How does an antibody grip a surface where charged and greasy side chains sit shoulder to shoulder? Our target, an excisionase family DNA binding protein from Streptomycetaceae, poses that problem on a mostly helical site. Every structure and binding effect here comes from computation rather than experiment.

The target: MSVMSHHGAEAAAPVLYRVTEATTVLRLSRTVIYELIRAGRLRTVTEGRTRLVPASAIADYVALLEREAGAGR

The starting antibody Fv, numbered sequentially along each chain: VH: EVQLVESGGGLVQPGGSLRLSCAASGFTISNSDMHWVRQAPGKGLEWVASIDVENGQTSYADSVKGRFTISADTSKNTAYLQMNSLRAEDTAVYYCARDEFTDYDGDIIVILMAYWGQGTLVTVSS VL: DIQMTQSPSSLSASVGDRVTITCRASQSVLSIVAWYQQKPGKAPKLLIYSASRLQSGVPSRFSGSRSGTDFTLTISSLQPEDFATYYCQQAFNGNTFGQGTKVEIK

Initially, heavy Glu54 and Asp103 form salt bridges with target Arg30 and Arg51. Heavy CDR3 covers target Thr31, Tyr34 and Ile37, while the light chain meets Val32 and Glu35. We compare each variant with the parent sequence, the best so far.

With heavy Phe101Leu + Asp103Gln + Leu112Ile in place, the binder is predicted to underperform the parent sequence. In CDR3, Leu101 keeps target Arg30 but loses Thr31 and Tyr34, Gln103 gives up the Arg51 salt bridge, and Ile112 only grazes Thr31. Lost packing and lost charge pairing probably both matter.

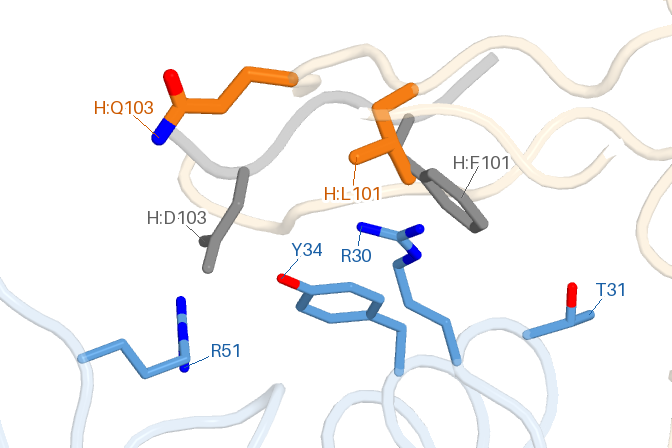
Heavy Phe101Leu + Asp103Gln beside target Arg30, Thr31, Tyr34 and Arg51, with old side chains gray, new ones orange and target residues blue. These views use one predicted model apiece and draw its polar contacts as dashes; the text goes by what most predictions agree on, which may be fewer bonds.

The heavy Thr28Ser + heavy Gln57Arg + light Ile32Leu change is predicted to be roughly neutral. Heavy Ser28 stays off the interface, heavy Arg57 hydrogen-bonds to the backbone of target Leu28, and light Leu32 adds target Thr31. Light Ser50 loses its hydrogen bond to target Glu35, perhaps offsetting those gains. The parent stays.

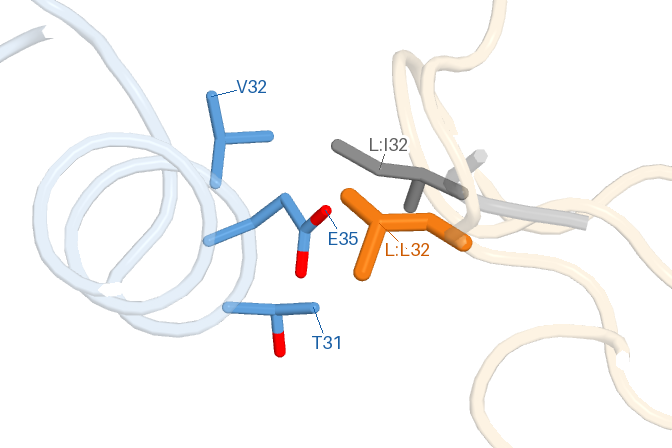
Light Ile32Leu with target Thr31, Val32 and Glu35.

Next comes heavy Asp33Gln + heavy Thr102Asn + light Ser50Ile, predicted to bind more strongly than the parent. In heavy CDR1, the longer, neutral Gln33 hydrogen-bonds to target Thr31, which aspartate only brushed, while heavy Asp99 loses that role. Heavy Asn102 makes no lasting contact, and light Ile50 surrenders the hydrogen bond to target Glu35. Gln33 is a plausible contributor, but is not isolated. All three carry forward.

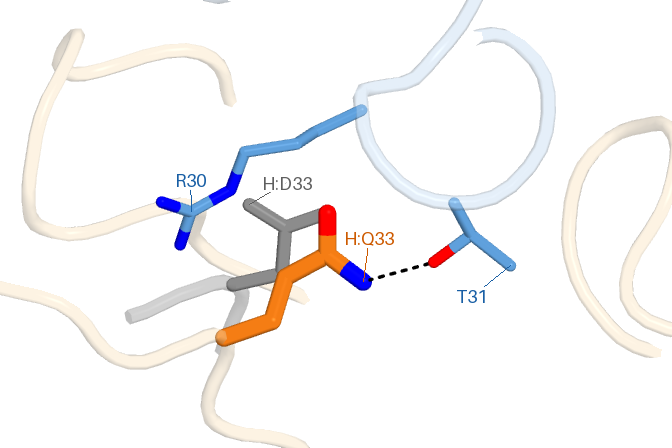
Heavy Asp33Gln with target Arg30 and Thr31.

For heavy Gln33Asn + Asp52Gln + Gln57Glu, predicted affinity falls sharply, and no reliable complex emerges. In the parent, Gln33 bonds to target Thr31, Asp52 in CDR2 pairs with Arg30, and Gln57 is peripheral. Shortening the first and neutralizing the second could remove two polar anchors.

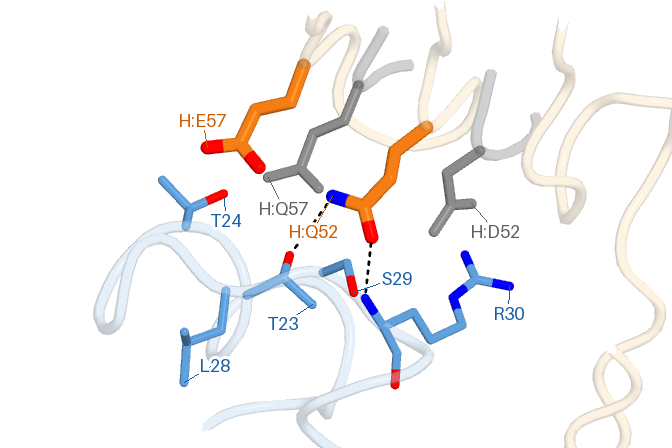
Heavy Gln57Glu + Asp52Gln with target Thr23, Thr24, Leu28, Ser29 and Arg30.

With heavy Gln33Trp + heavy Asp103Trp + light Ile50Asn, the binder is expected to fall far below the parent, with no trustworthy placement. Bulky rings replace the partners of target Thr31 and Arg51, plausibly crowding both sites, whereas light Ile50 had little contact to lose.

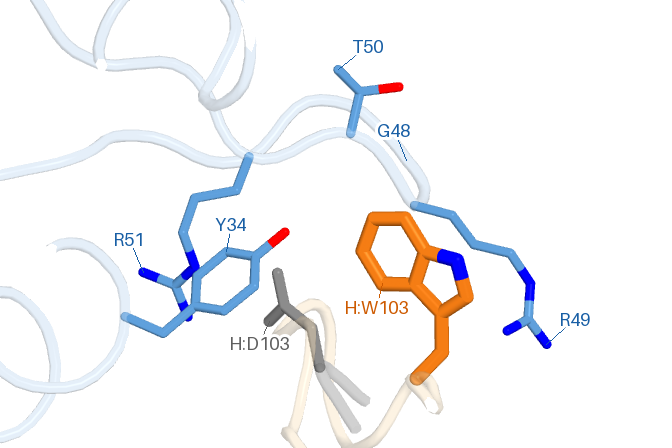
Heavy Asp103Trp with target Tyr34, Gly48, Arg49, Thr50 and Arg51.

The heavy Asp52Gln + heavy Tyr104His + light Ile32Pro change badly hurts predicted binding and leaves the docking uncertain. Heavy Tyr104 had no steady contact. Likelier causes are the missing charge opposite target Arg30, or proline distorting light CDR1 where isoleucine lay against target Val32 and Glu35.

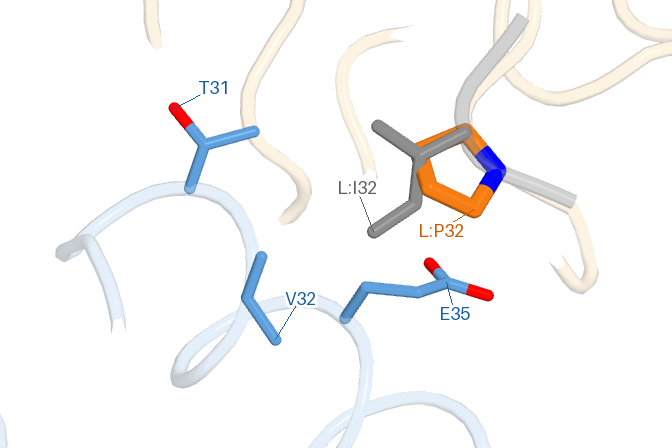
Light Ile32Pro, superimposed on the parent's pose, with target Thr31, Val32 and Glu35.

Now take heavy Ile108Asp + light Ile50Ser + light Phe92Leu, predicted to bind more weakly than the parent. Heavy Asp108 gains a salt bridge to target Arg51, but heavy Asp103 loses its own, and position 108 lets go of target Ile37. We seem to have moved a charge pair at the cost of hydrophobic contact. Light Ser50 regains target Glu35, and light Leu92 still meets Val32.

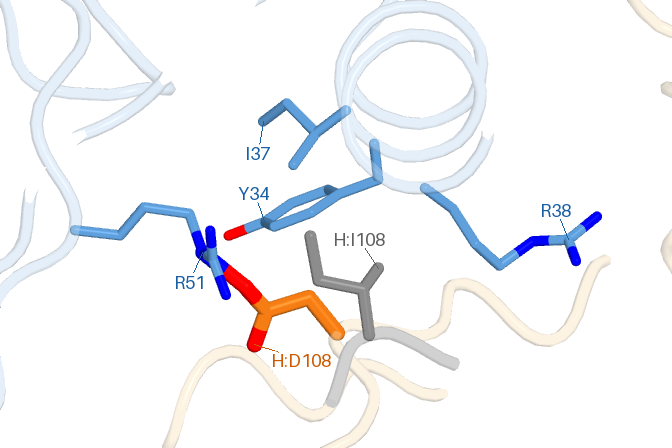
Heavy Ile108Asp with target Tyr34, Ile37, Arg38 and Arg51.

For heavy Ile108Leu alone, predicted affinity improves. Leucine touches the same target residues, Tyr34, Ile37 and Arg51, while heavy Ile109 now reaches target Arg38 and light Leu30 reaches Glu35. Moving one branch point may let the neighbouring residues settle closer. This becomes the parent sequence.

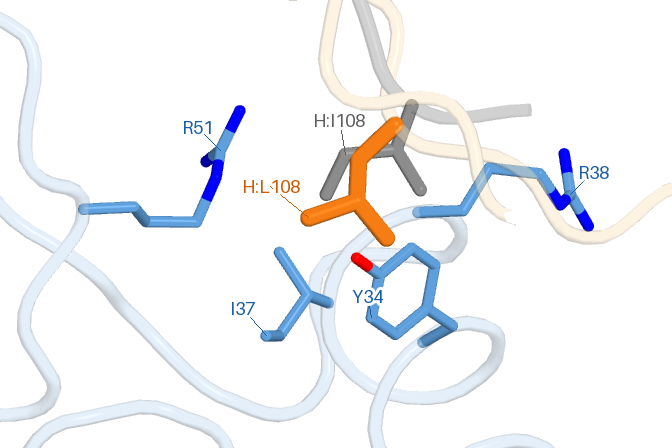
Heavy Ile108Leu with target Tyr34, Ile37, Arg38 and Arg51.

With heavy Asp52Gly + heavy Leu108Arg + light Ile32Gln, the binder is predicted to do far worse, and its position is unresolved. Glycine cannot pair with target Arg30, arginine brings positive charge toward target Arg51, and glutamine offers target Val32 a polar partner. Any could be responsible.

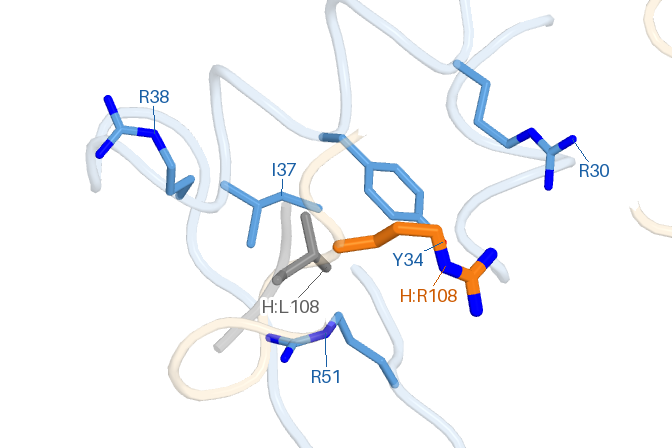
Heavy Leu108Arg, superimposed on the parent's pose, with target Arg30, Tyr34, Ile37, Arg38 and Arg51.

The heavy Ser32Tyr + light Ile32Tyr + light Arg53Asp change greatly weakens predicted binding, again without a dependable structure. Reversing light Arg53 should relieve repulsion from target Arg38. But the tyrosines replace a serine skimming target Arg30 and an isoleucine against target Val32, and may simply not fit.

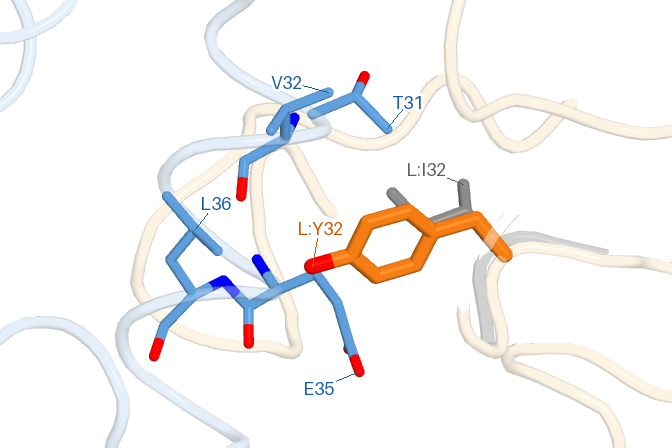
Light Ile32Tyr, superimposed on the parent's pose, with target Thr31, Val32, Glu35 and Leu36.

We turn to heavy Ile109Val, predicted to bind about as strongly as the parent. One carbon shorter, valine only brushes target Arg38, where isoleucine rested against it. That contact apparently contributes little, and the parent stays.

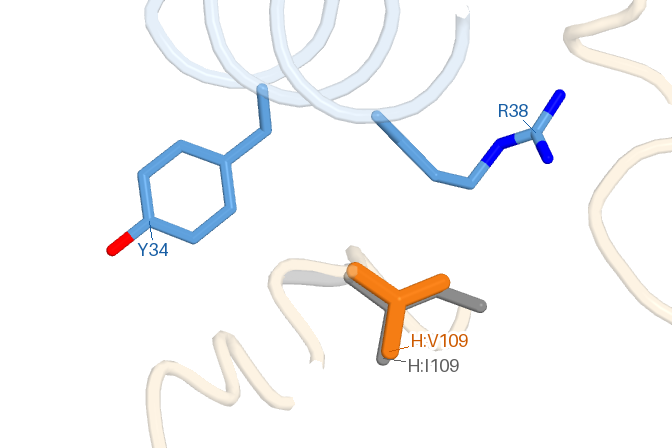
Heavy Ile109Val with target Tyr34 and Arg38.

For heavy Leu108Val + heavy Ile109Val + light Phe92Tyr, predicted affinity rises. Heavy Val108 keeps target Tyr34 and Ile37 but releases Arg51, heavy Val109 contacts Arg38, and light Tyr92 retains Val32. The contacts do not explain the gain. Since Val109 alone was neutral, the other replacements or the combination probably matter. All three carry forward.

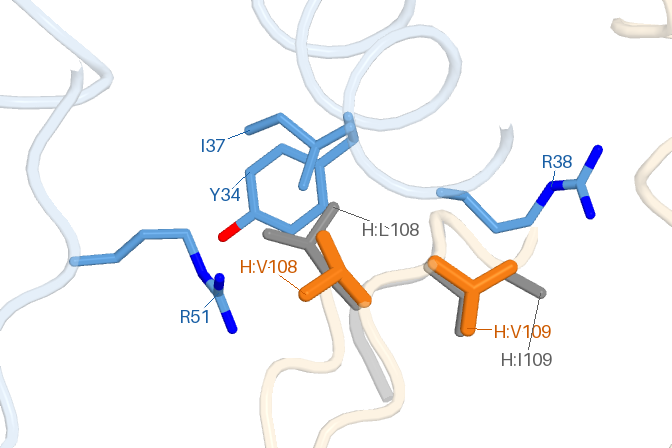
Heavy Leu108Val + Ile109Val with target Tyr34, Ile37, Arg38 and Arg51.

With heavy Ala114Pro, the binder is expected to roughly match the parent. Neither residue makes steady target contact from this end of CDR3. Heavy Val110 moves against target Tyr34 without evident benefit, so we keep alanine.

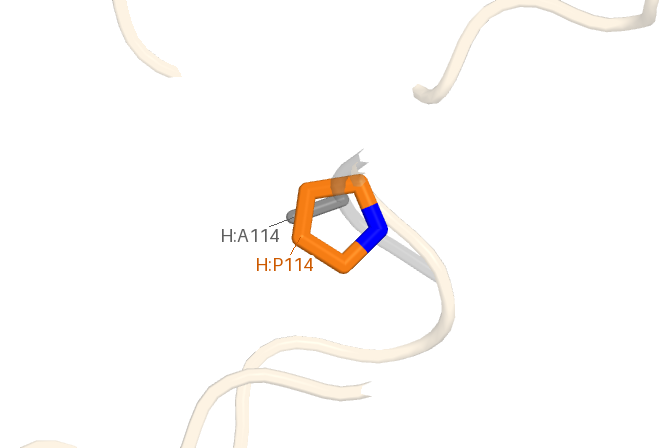
Heavy Ala114Pro, with no target residue near enough to draw.

The heavy Val108Thr + heavy Val110Ile + light Ile50Ser change severely hurts predicted binding. Heavy Thr108 adds target Arg51, and heavy Ile110 lies more firmly on Thr31 and Tyr34. However, light Ser50 and heavy Val109 lose target Arg38, heavy Phe101 loses Thr31, and heavy Glu54 loses packing against Arg30. A hydroxyl beside hydrophobic target Ile37, or extra bulk at heavy 110, may unsettle the fit.

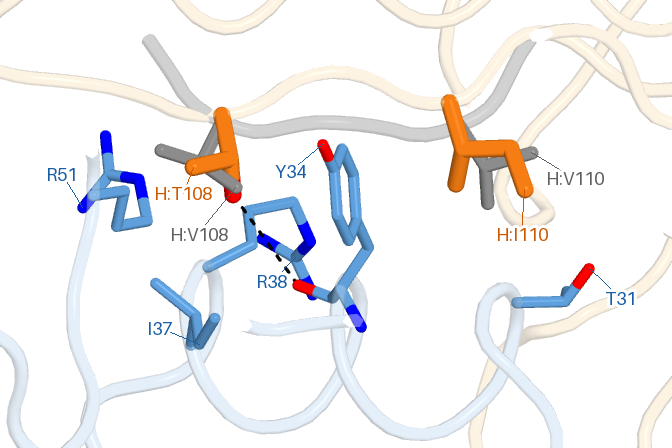
Heavy Val108Thr + Val110Ile with target Thr31, Tyr34, Ile37, Arg38 and Arg51.

Consider heavy Phe101Asp, predicted to bind more weakly than the parent. Aspartate forms a salt bridge with target Arg30 and still touches Tyr34, but loses Thr31. That arginine already has two acidic partners in the parent, so a third probably cannot repay the loss of a broad aromatic surface.

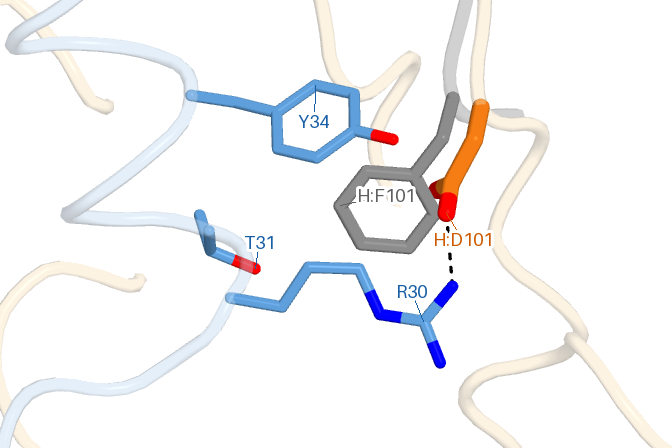
Heavy Phe101Asp with target Arg30, Thr31 and Tyr34.

The best design overall carries heavy Asp33Gln + Thr102Asn + Ile108Val + Ile109Val and light Ser50Ile + Phe92Tyr. It is predicted to bind far better than the start, with a confidently modelled interface.

Its sequence: VH: EVQLVESGGGLVQPGGSLRLSCAASGFTISNSQMHWVRQAPGKGLEWVASIDVENGQTSYADSVKGRFTISADTSKNTAYLQMNSLRAEDTAVYYCARDEFNDYDGDVVVILMAYWGQGTLVTVSS VL: DIQMTQSPSSLSASVGDRVTITCRASQSVLSIVAWYQQKPGKAPKLLIYIASRLQSGVPSRFSGSRSGTDFTLTISSLQPEDFATYYCQQAYNGNTFGQGTKVEIK

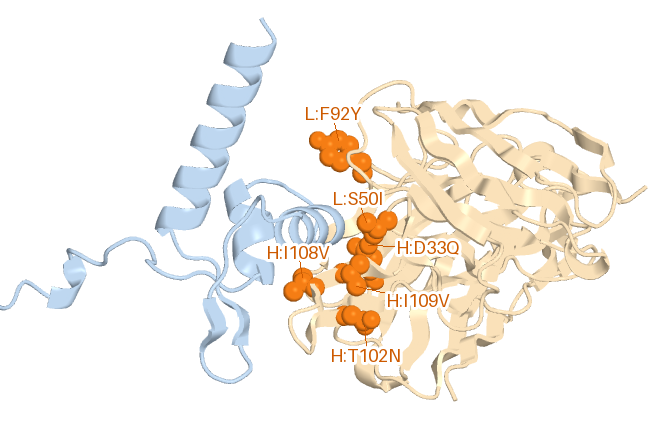
The final complex, target pale blue and binder pale orange, with side chains that differ from the start as orange spheres.

So what does this target want? The predictions favor acids at heavy 52 and 54 for target Arg30, an acid at heavy 103 for Arg51, and glutamine at heavy 33 for Thr31. Between them, they favor an aromatic ring at heavy 101 across target Arg30, Thr31 and Tyr34, and leucine or valine at heavy 108 against Tyr34 and Ile37. Target Val32 suits isoleucine or leucine at light 32 and an aromatic at light 92, while aliphatic side chains at heavy 109 and light 50 border Arg38.

The predictions discourage trading the heavy 101 ring for a charge. Less certainly, because these replacements came in groups, they discourage removing the acids at heavy 52 and 103, making heavy 108 polar or charged, and putting large rings at heavy 33 or light 32.